The starting design was a 113-residue nanobody, set against a DUF488 domain-containing protein from unclassified Candidatus Rokubacteria (possibly just one domain of it).

Target: MIRTKRIYEPGQIQDGNRVLVMRLWPRGIRKETVDLWLRDLGADPANIKAWKAGRLEWPEMRRRYLAGLRRPEAQASLAKLRALARLGRVTLLCSCEDETRCHRGLLKQALNRAPRRTQKHAGGTDP

Starting nanobody: QVQLVESGGGLVQPGRSLRLSCAASGYNIFINKLAWYRQAPGKQRELVASIDPLGDTDYADSVKGRFTISRDNGKNTVYLQMNSLKPEDTAVYYCNVESLNYWGQGTQVTVSS

Predicted complex (target, then binder):
């Protein structure tokens, strides 16, 4: 089960595995606040900067983030999170205030999709 | 309520070994980053070793090659194997679920001839 939370909110037992998904370590946060730092699942800082400055609309920010998850290093981190989510609760952390306009919400949705197991030897399937 | 109980401390001679255990109840600790800290009298508490949910470990420079952190997920327990103990290893050792700030009561390790 995958949940999301702001990094600035205190840790709670129901958070389970607290995973930071930011490219850069957030200011004022101690290392022991998180269980894992998977920076390859963070949004591109240039896109975050453009989004915050109003130079990038949310649909395009969303599209760029989801496309970036196709990178091999991001896929490796996704596989790690899926394995951990089978063992217990995972809470994805970033600094954004609004989950619905943040990559941690998009990541939660992507992690809840199961890969299709069809015809591996006959060819690929859509992602 | 989450409880962490350390055991395995004691008085040993330099060069000997001890194995510390930290058993957890009320919570499944294997999904969190776990750490051993120590605090000697008059000193600040310091990180000794940690193990993350993926099994990756980290050690203080002063204990690398001598100490090994491990865990047994079936027993909900984290361990610290301490080999080649030195007098400077004398401290109270605490286990900790780092992201949730849960601490045990500690176990005393004294290395003295």
């Amino acid at each position: 089960m995958i949940r999301t939370k702001r990094i600035y909110e205190p840790g709670q037992i129901q958070d389970g595995n607290r995973v930071l998904v930011m490219r850069l370590w957030p200011r004022g946060i101690r290392k022991e606040t998180v269980d894992l730092w998977l920076r390859d699942l963070g949004a591109d800082p240039a896109n975050i900067k453009a989004w915050k400055a109003g130079r990038l609309e949310w649909p395009e920010m969303r599209r760029r983030y989801l496309a970036g998850l196709r990178r091999p290093e991001a896929q490796a981190s996704l596989a790690k999170l899926r394995a951990l989510a089978r063992l217990g609760r995972v809470t994805l952390l970033c600094s954004c205030e609004d989950e619905t306009r943040c990559h941690r919400g998009l990541l939660k949705q992507a992690l809840n999709r199961a890969p299709r197991r069809t015809q591996k030897h006959a060819g690929g399937t859509d992602p | 309520q989450v409880q962490l109980v350390e055991s395995g401390g004691g008085l040993v001679q330099p060069g000997r070994s001890l194995r510390l255990s930290c058993a957890a109840s009320g919570y499944n600790i294997f999904i969190n980053k776990l750490a051993w800290y120590r605090q000697a009298p008059g000193k600040q508490r310091e990180l000794v070793a940690s193990i993350d949910p993926l099994g990756d470990t980290d050690y203080a420079d002063s204990v690398k090659g001598r100490f090994t952190i491990s865990r047994d997920n079936g027993k909900n327990t984290v361990y610290l194997q301490m080999n080649s103990l030195k007098p400077e290893d004398t401290a109270v050792y605490y286990c900790n679920v780092e992201s949730l700030n849960y601490w045990g009561q500690g176990t005393q390790v004294t290395v003295s001839s």

Residues are numbered sequentially along each chain, without an antibody scheme. All structures and binding changes here were predicted by a computational model, not measured.

All three binding loops reached the target. In CDR1, Asn32 and the backbone of Lys33 hydrogen-bonded to the target's Asp35, while Phe30 and Ile31 leaned on its Leu87. In CDR2, Asp52, Pro53 and Leu54 gathered around the target's Leu36. In CDR3, Ser99 also bonded to Asp35, and Leu100 and Tyr102 joined CDR1's Tyr27 against the target's Ile13.

Each variant made two swaps in the reference, the best design up to that point, and was compared with it.

## Variant 1: D52N and E98Q

Swapping two acids for their amides, D52N and E98Q, had a positive predicted effect. Asn52 still lay against the target's Leu36, and Gln98 against its Glu32. With those contacts unchanged, the likely benefit was less negative charge near the target's acidic Glu32 and Asp35. Both swaps entered the reference.

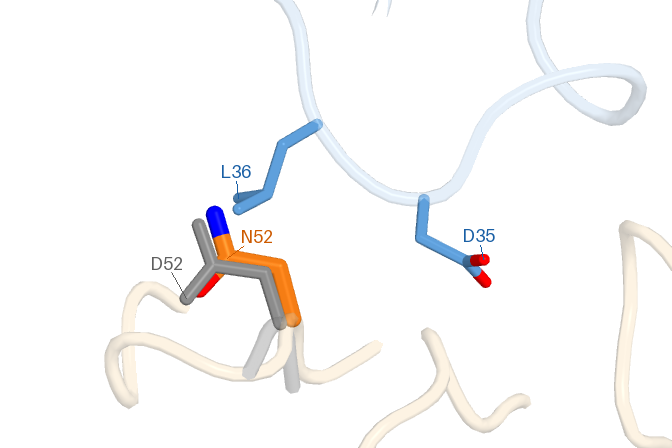
D52N beside the target's Asp35 and Leu36, with the old side chain gray, the new one orange and target residues blue. Here and below, any dashes link polar atoms that lie close in one sampled model; the description keeps to bonds found in a majority of the models.

## Variant 2: K33H and N52R

For K33H with N52R, the predicted effect was strongly negative. His33 kept the backbone hydrogen bond to the target's Asp35, and Arg52 gained one to that residue's backbone. But binder positions 52, 53 and 54 all lost touch with the target's Leu36, a loss the new bond apparently could not repay.

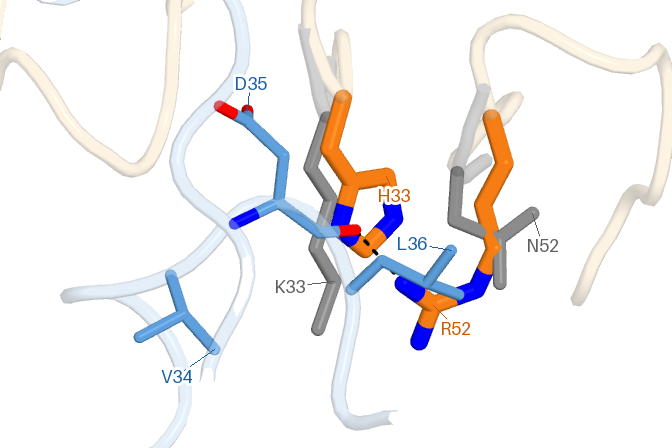
K33H and N52R near the target's Val34, Asp35 and Leu36.

## Variant 3: N32S and S99G

N32S and S99G had a large negative effect in the prediction. The model could no longer place the nanobody reliably. Both original residues had hydrogen-bonded to the target's Asp35, so shortening them together may have removed an anchor.

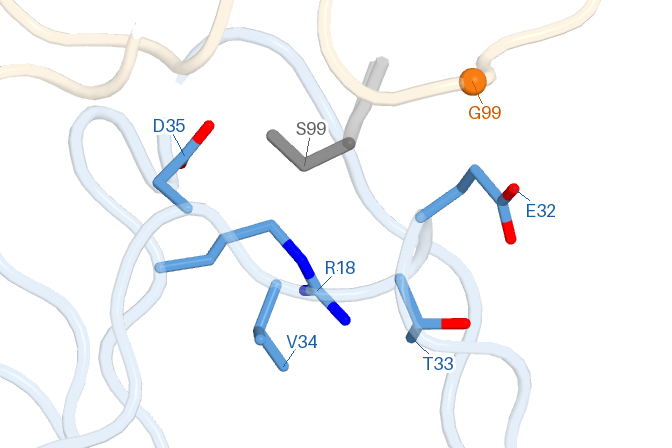
S99G laid onto the reference pose, with the target's Arg18 and Glu32 through Asp35.

## Variant 4: N32D and L54E

The predicted effect of N32D plus L54E was sharply negative, with no dependable binding orientation. In the reference pose, the binder's Asp32 would face the like-charged Asp35 of the target, and Glu54 would bring a charge between the target's Leu36 and Leu84. Either could have been costly.

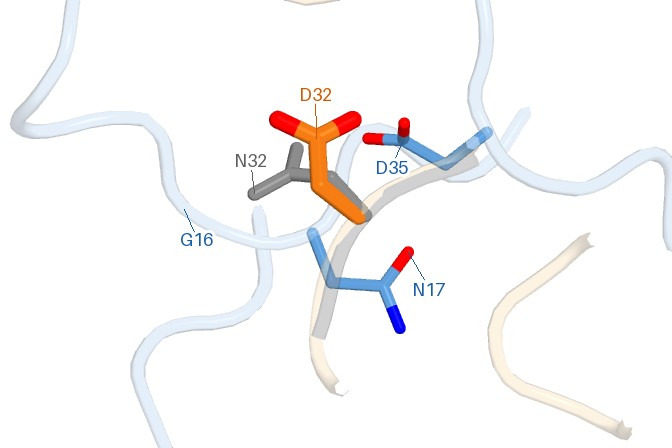
N32D laid onto the reference pose, near the target's Gly16, Asn17 and Asp35.

## Variant 5: F30Y and S99L

Pairing F30Y with S99L gave a strongly negative predicted effect and left the pose uncertain. Tyrosine added a hydroxyl to a ring that had rested on the target's Leu87. Leucine replaced the small serine that had bonded to the target's Asp35, and may have been too bulky and oily there.

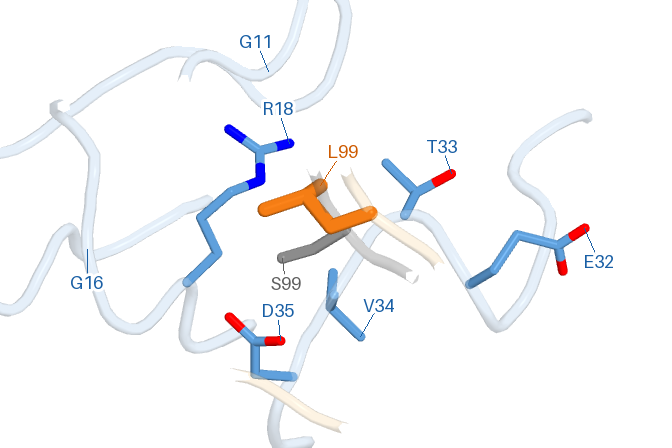
S99L among the target's Arg18, Glu32, Val34 and Asp35.

## Variant 6: K33N and L100F

K33N and L100F came out negative in the prediction. Asn33 preserved the backbone bond to the target's Asp35 but gave up a positive charge beside it. Phe100 spread from the target's Ile13 onto Gln12 and Arg18, while the binder's Ile31 slipped off the target's Leu87. The ring's wider reach brought no net gain.

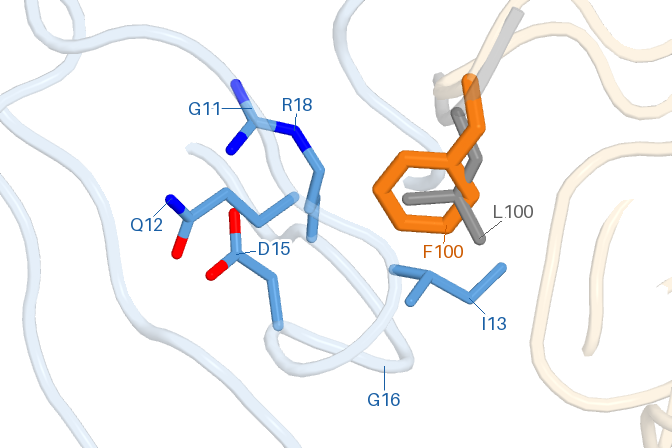
L100F with the target's Gln12, Ile13 and Arg18.

## Variant 7: Y27N and Y102R

Replacing two tyrosines, through Y27N and Y102R, had a negative predicted effect. Both rings had rested against the target's Ile13, which their polar replacements only grazed. Losing that hydrophobic cover probably outweighed new contacts from the binder's Ile31 and Pro53.

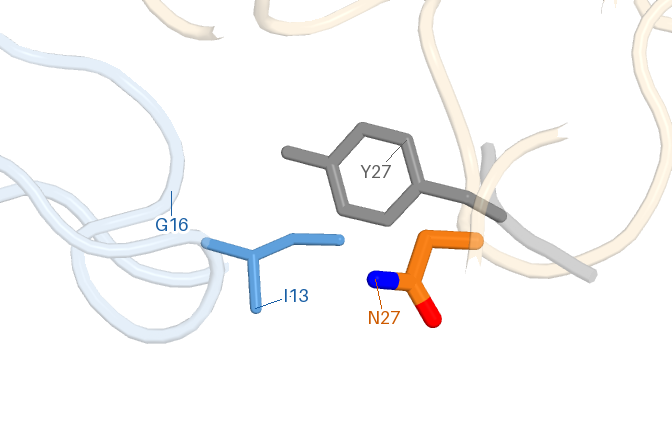
Y27N near the target's Ile13 and Gly16.

## Variant 8: P53I and L100F

With P53I and L100F, the predicted effect was negative. Ile53 left the target's Asp35 and Leu36 for Leu84, and Phe100 again reached its Gln12 and Arg18. The binder's Phe30, Asn52 and Leu54 each lost a contact with a target leucine. Proline's rigidity may have helped hold CDR2 in place.

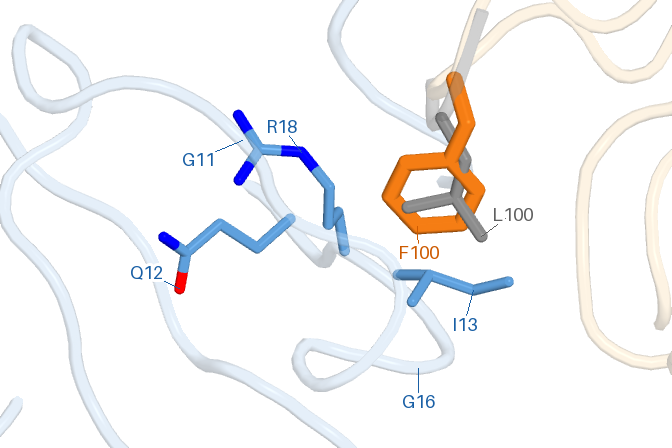
L100F against the target's Gln12, Ile13 and Arg18.

## Variant 9: N32K and S99T

N32K together with S99T produced a positive predicted effect. The binder's Lys32 retained the hydrogen bond to the backbone of the target's Gly16 and formed a salt bridge with Asp35. Thr99 gave up a backbone bond to the target's Glu32, but kept the bond to Asp35 and nestled along Thr33, Val34 and Asp35. Charge pairing and a snugger fit could both have helped, and both swaps were carried forward.

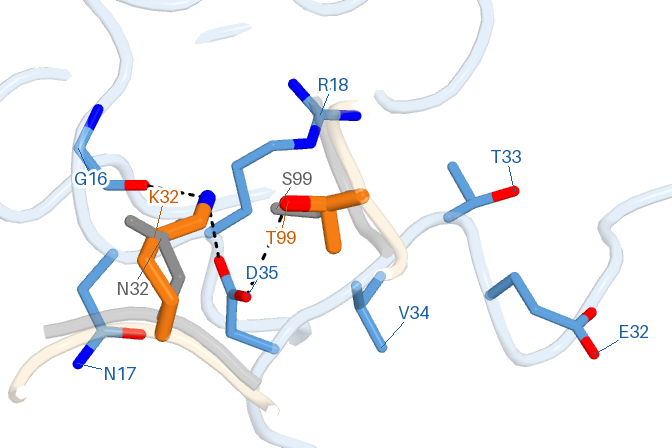
N32K and S99T with the target's Gly16, Thr33, Val34 and Asp35.

## Variant 10: K33H and N52Y

The prediction for K33H and N52Y was heavily negative. His33 maintained the backbone bond to the target's Asp35, but Tyr52 only brushed that residue, and both it and Leu54 lost the target's Leu36. As with arginine, a large residue at 52 may have pried CDR2 away, although K33H was present both times.

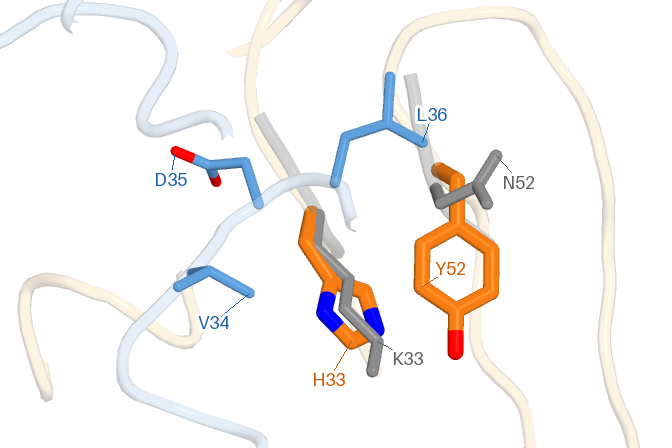
K33H and N52Y beside the target's Val34, Asp35 and Leu36.

## Variant 11: L54M and L100T

L54M with L100T had a markedly negative predicted effect. Met54 held the target's Leu36 and Lys80 but not Leu84, and Thr100 still met its Ile13, though with less hydrophobic surface to offer. The binder's Thr99 also lost its hydrogen bond and packing with the target's Asp35, suggesting that CDR3 had shifted.

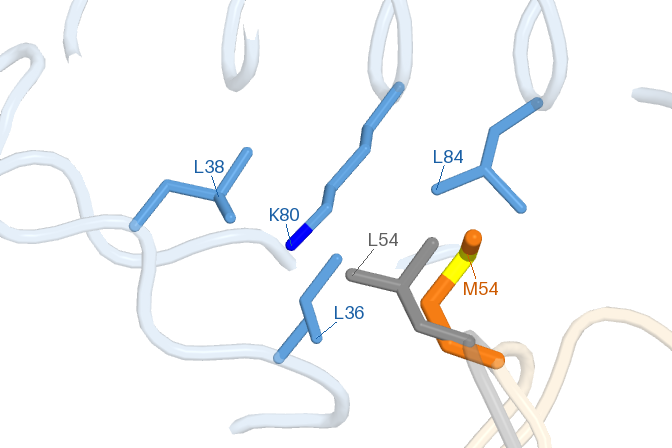
L54M among the target's Leu36, Leu38, Lys80 and Leu84.

## Variant 12: L54I and Y102S

The predicted effect of L54I and Y102S was roughly neutral, and the reference stayed. Ile54 kept the target's Leu36 and Lys80 while losing Leu84, so that contact seemed dispensable. Tyr102 had only skimmed the target's Ile13 in this reference, leaving little to lose when serine made no lasting contact.

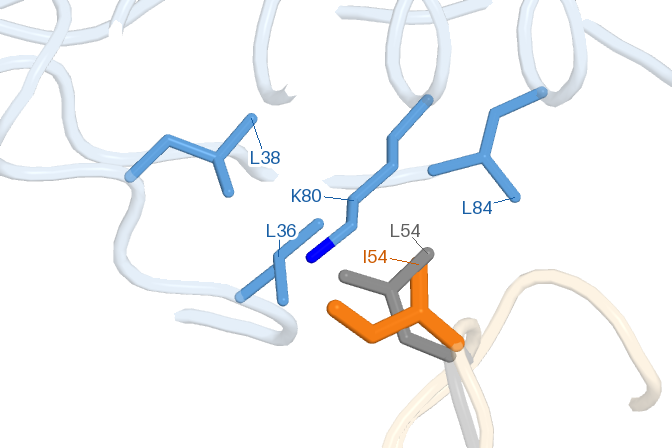
L54I with the target's Leu36, Leu38, Lys80 and Leu84.

## Variant 13: T99S and Y102F

T99S and Y102F left predicted binding essentially unchanged and were not kept. Ser99 traded threonine's packing for the earlier backbone bond to the target's Glu32, still bonding to Asp35, while Phe102 settled against the target's Ile13. Serine's acceptable showing hints that Lys32 drove the gain in variant 9, though Phe102 could have masked a cost.

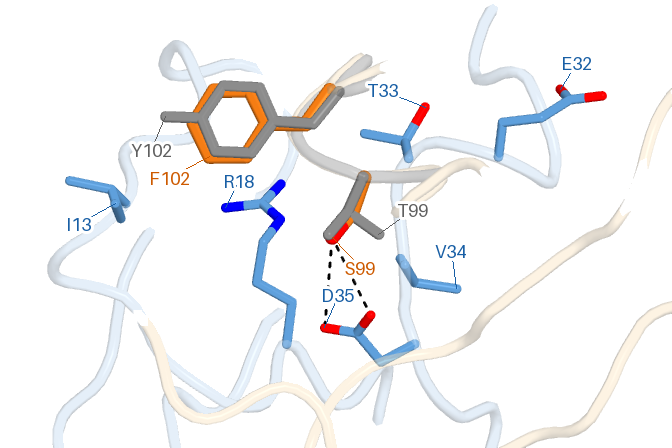
T99S and Y102F with the target's Ile13, Glu32 and Asp35.

## Variant 14: N52L and L54E

Combining N52L and L54E was strongly negative in the prediction, and no reliable pose emerged. Both original residues had touched the target's Leu36. Glutamate at 54 had also accompanied an uncertain pose in variant 4, consistent with an acid fitting poorly among leucines, despite the target's nearby Lys80.

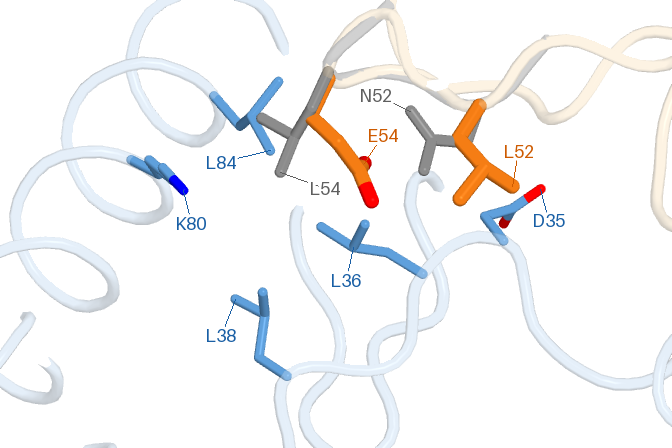
N52L and L54E laid onto the reference pose, near the target's Leu36, Lys80 and Leu84.

## Variant 15: L54I and T99I

A large negative predicted effect followed L54I and T99I. Ile54 made the same contacts as in the neutral variant 12, which points toward position 99. Ile99 touched the target's Arg18, Thr33, Val34 and Asp35, but had no hydroxyl to bond with Asp35. Covering that acid with a hydrocarbon was probably expensive.

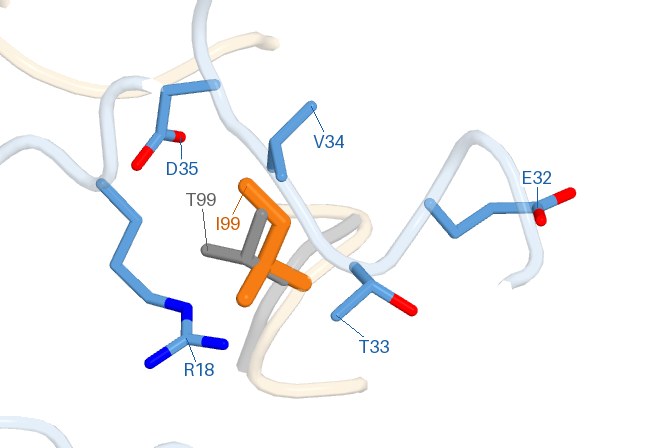
T99I beside the target's Arg18, Thr33, Val34 and Asp35.

## Variant 16: F30V and I31L

For F30V and I31L, the predicted effect was positive. Val30 largely withdrew from the target's Leu87. The binder's Leu31 kept that contact and exchanged Gly16 for the target's Asn17, Leu84 and Gly88, while the binder's Lys33 gained a hydrogen bond to the backbone of the target's Lys31. A smaller neighbor may have let leucine settle more fully. Both swaps joined the reference.

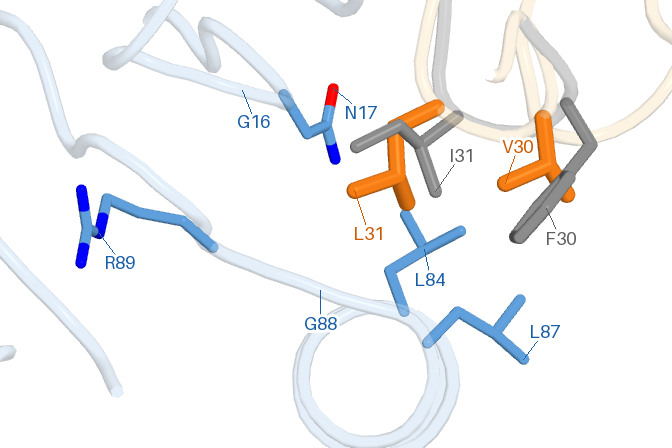
F30V and I31L with the target's Asn17, Leu84, Leu87 and Gly88.

## Variant 17: L54Y and L100R

L54Y and L100R had a strongly negative predicted effect. Tyr54 retained leucine's contacts and added a hydrogen bond to the backbone of the target's Lys80. Arg100 stayed on the target's Ile13, but the binder's Tyr27 lost that residue and Pro53 lost the target's Asp35. A charge beside hydrophobic Ile13, or extra bulk in CDR2, may have unsettled the fit.

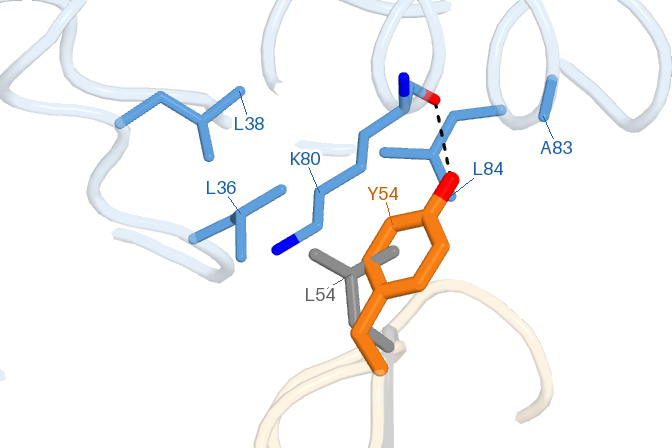
L54Y among the target's Leu36, Lys80 and Leu84.

## Variant 18: K33L and N52L

The predicted effect of K33L with N52L was steeply negative. Leu33 kept the backbone bond to the target's Asp35, but lost lysine's charge and its bond to the target's Lys31. Leu52 made only glancing contact with the target's Asp35 and Leu36, so a more hydrophobic side chain did not mean closer packing.

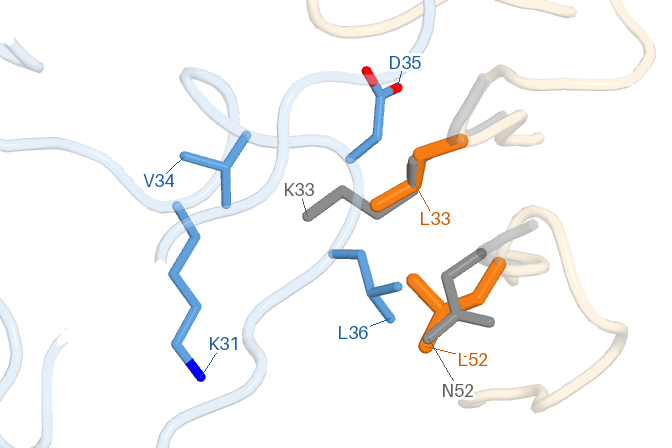
K33L and N52L near the target's Lys31, Asp35 and Leu36.

## The resulting design

Variant 16 was the best overall, carrying F30V, I31L, N32K, D52N, E98Q and S99T. It was predicted to bind far better than the start, with a confidently modelled interface.

Final nanobody: QVQLVESGGGLVQPGRSLRLSCAASGYNIVLKKLAWYRQAPGKQRELVASINPLGDTDYADSVKGRFTISRDNGKNTVYLQMNSLKPEDTAVYYCNVQTLNYWGQGTQVTVSS

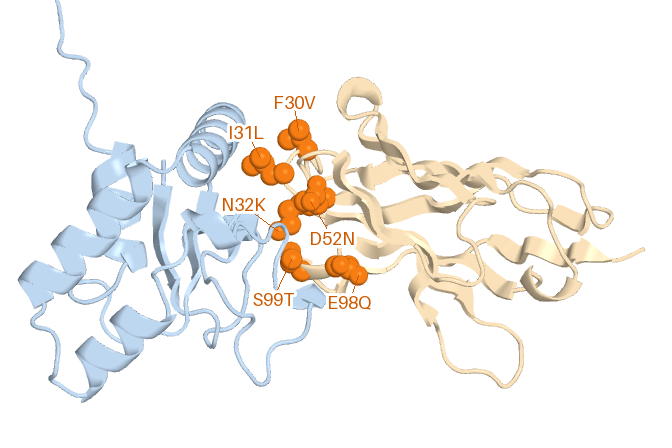
The final complex, with the target pale blue, the binder pale orange and side chains that differ from the start as orange spheres.

Since swaps always came in pairs, single-position preferences remain inferences. The predictions favor surrounding the target's Asp35 with positive or small polar groups: lysine at binder positions 32 and 33, and threonine or serine at 99. Thr99 kept its packing in the final model, though not its hydrogen bond. Neutral amides at 52 and 98 were preferred to acids near this acidic stretch.

The flanking patches favor hydrophobic partners of moderate size. Leu31, beside a small Val30, covered the target's Leu84 and Leu87. Leucine or isoleucine at 54, with Pro53 and Asn52, suited the area around its Leu36. Leu100 and Tyr27 covered its Ile13, while position 102 was fairly forgiving.

The predictions argue against acids at 32 or 54, replacing Lys33 or Leu100, larger residues at 52, and glycine or bulky hydrocarbons at 99. Added hydrogen bonds or contacts tended not to pay when existing packing was lost around them.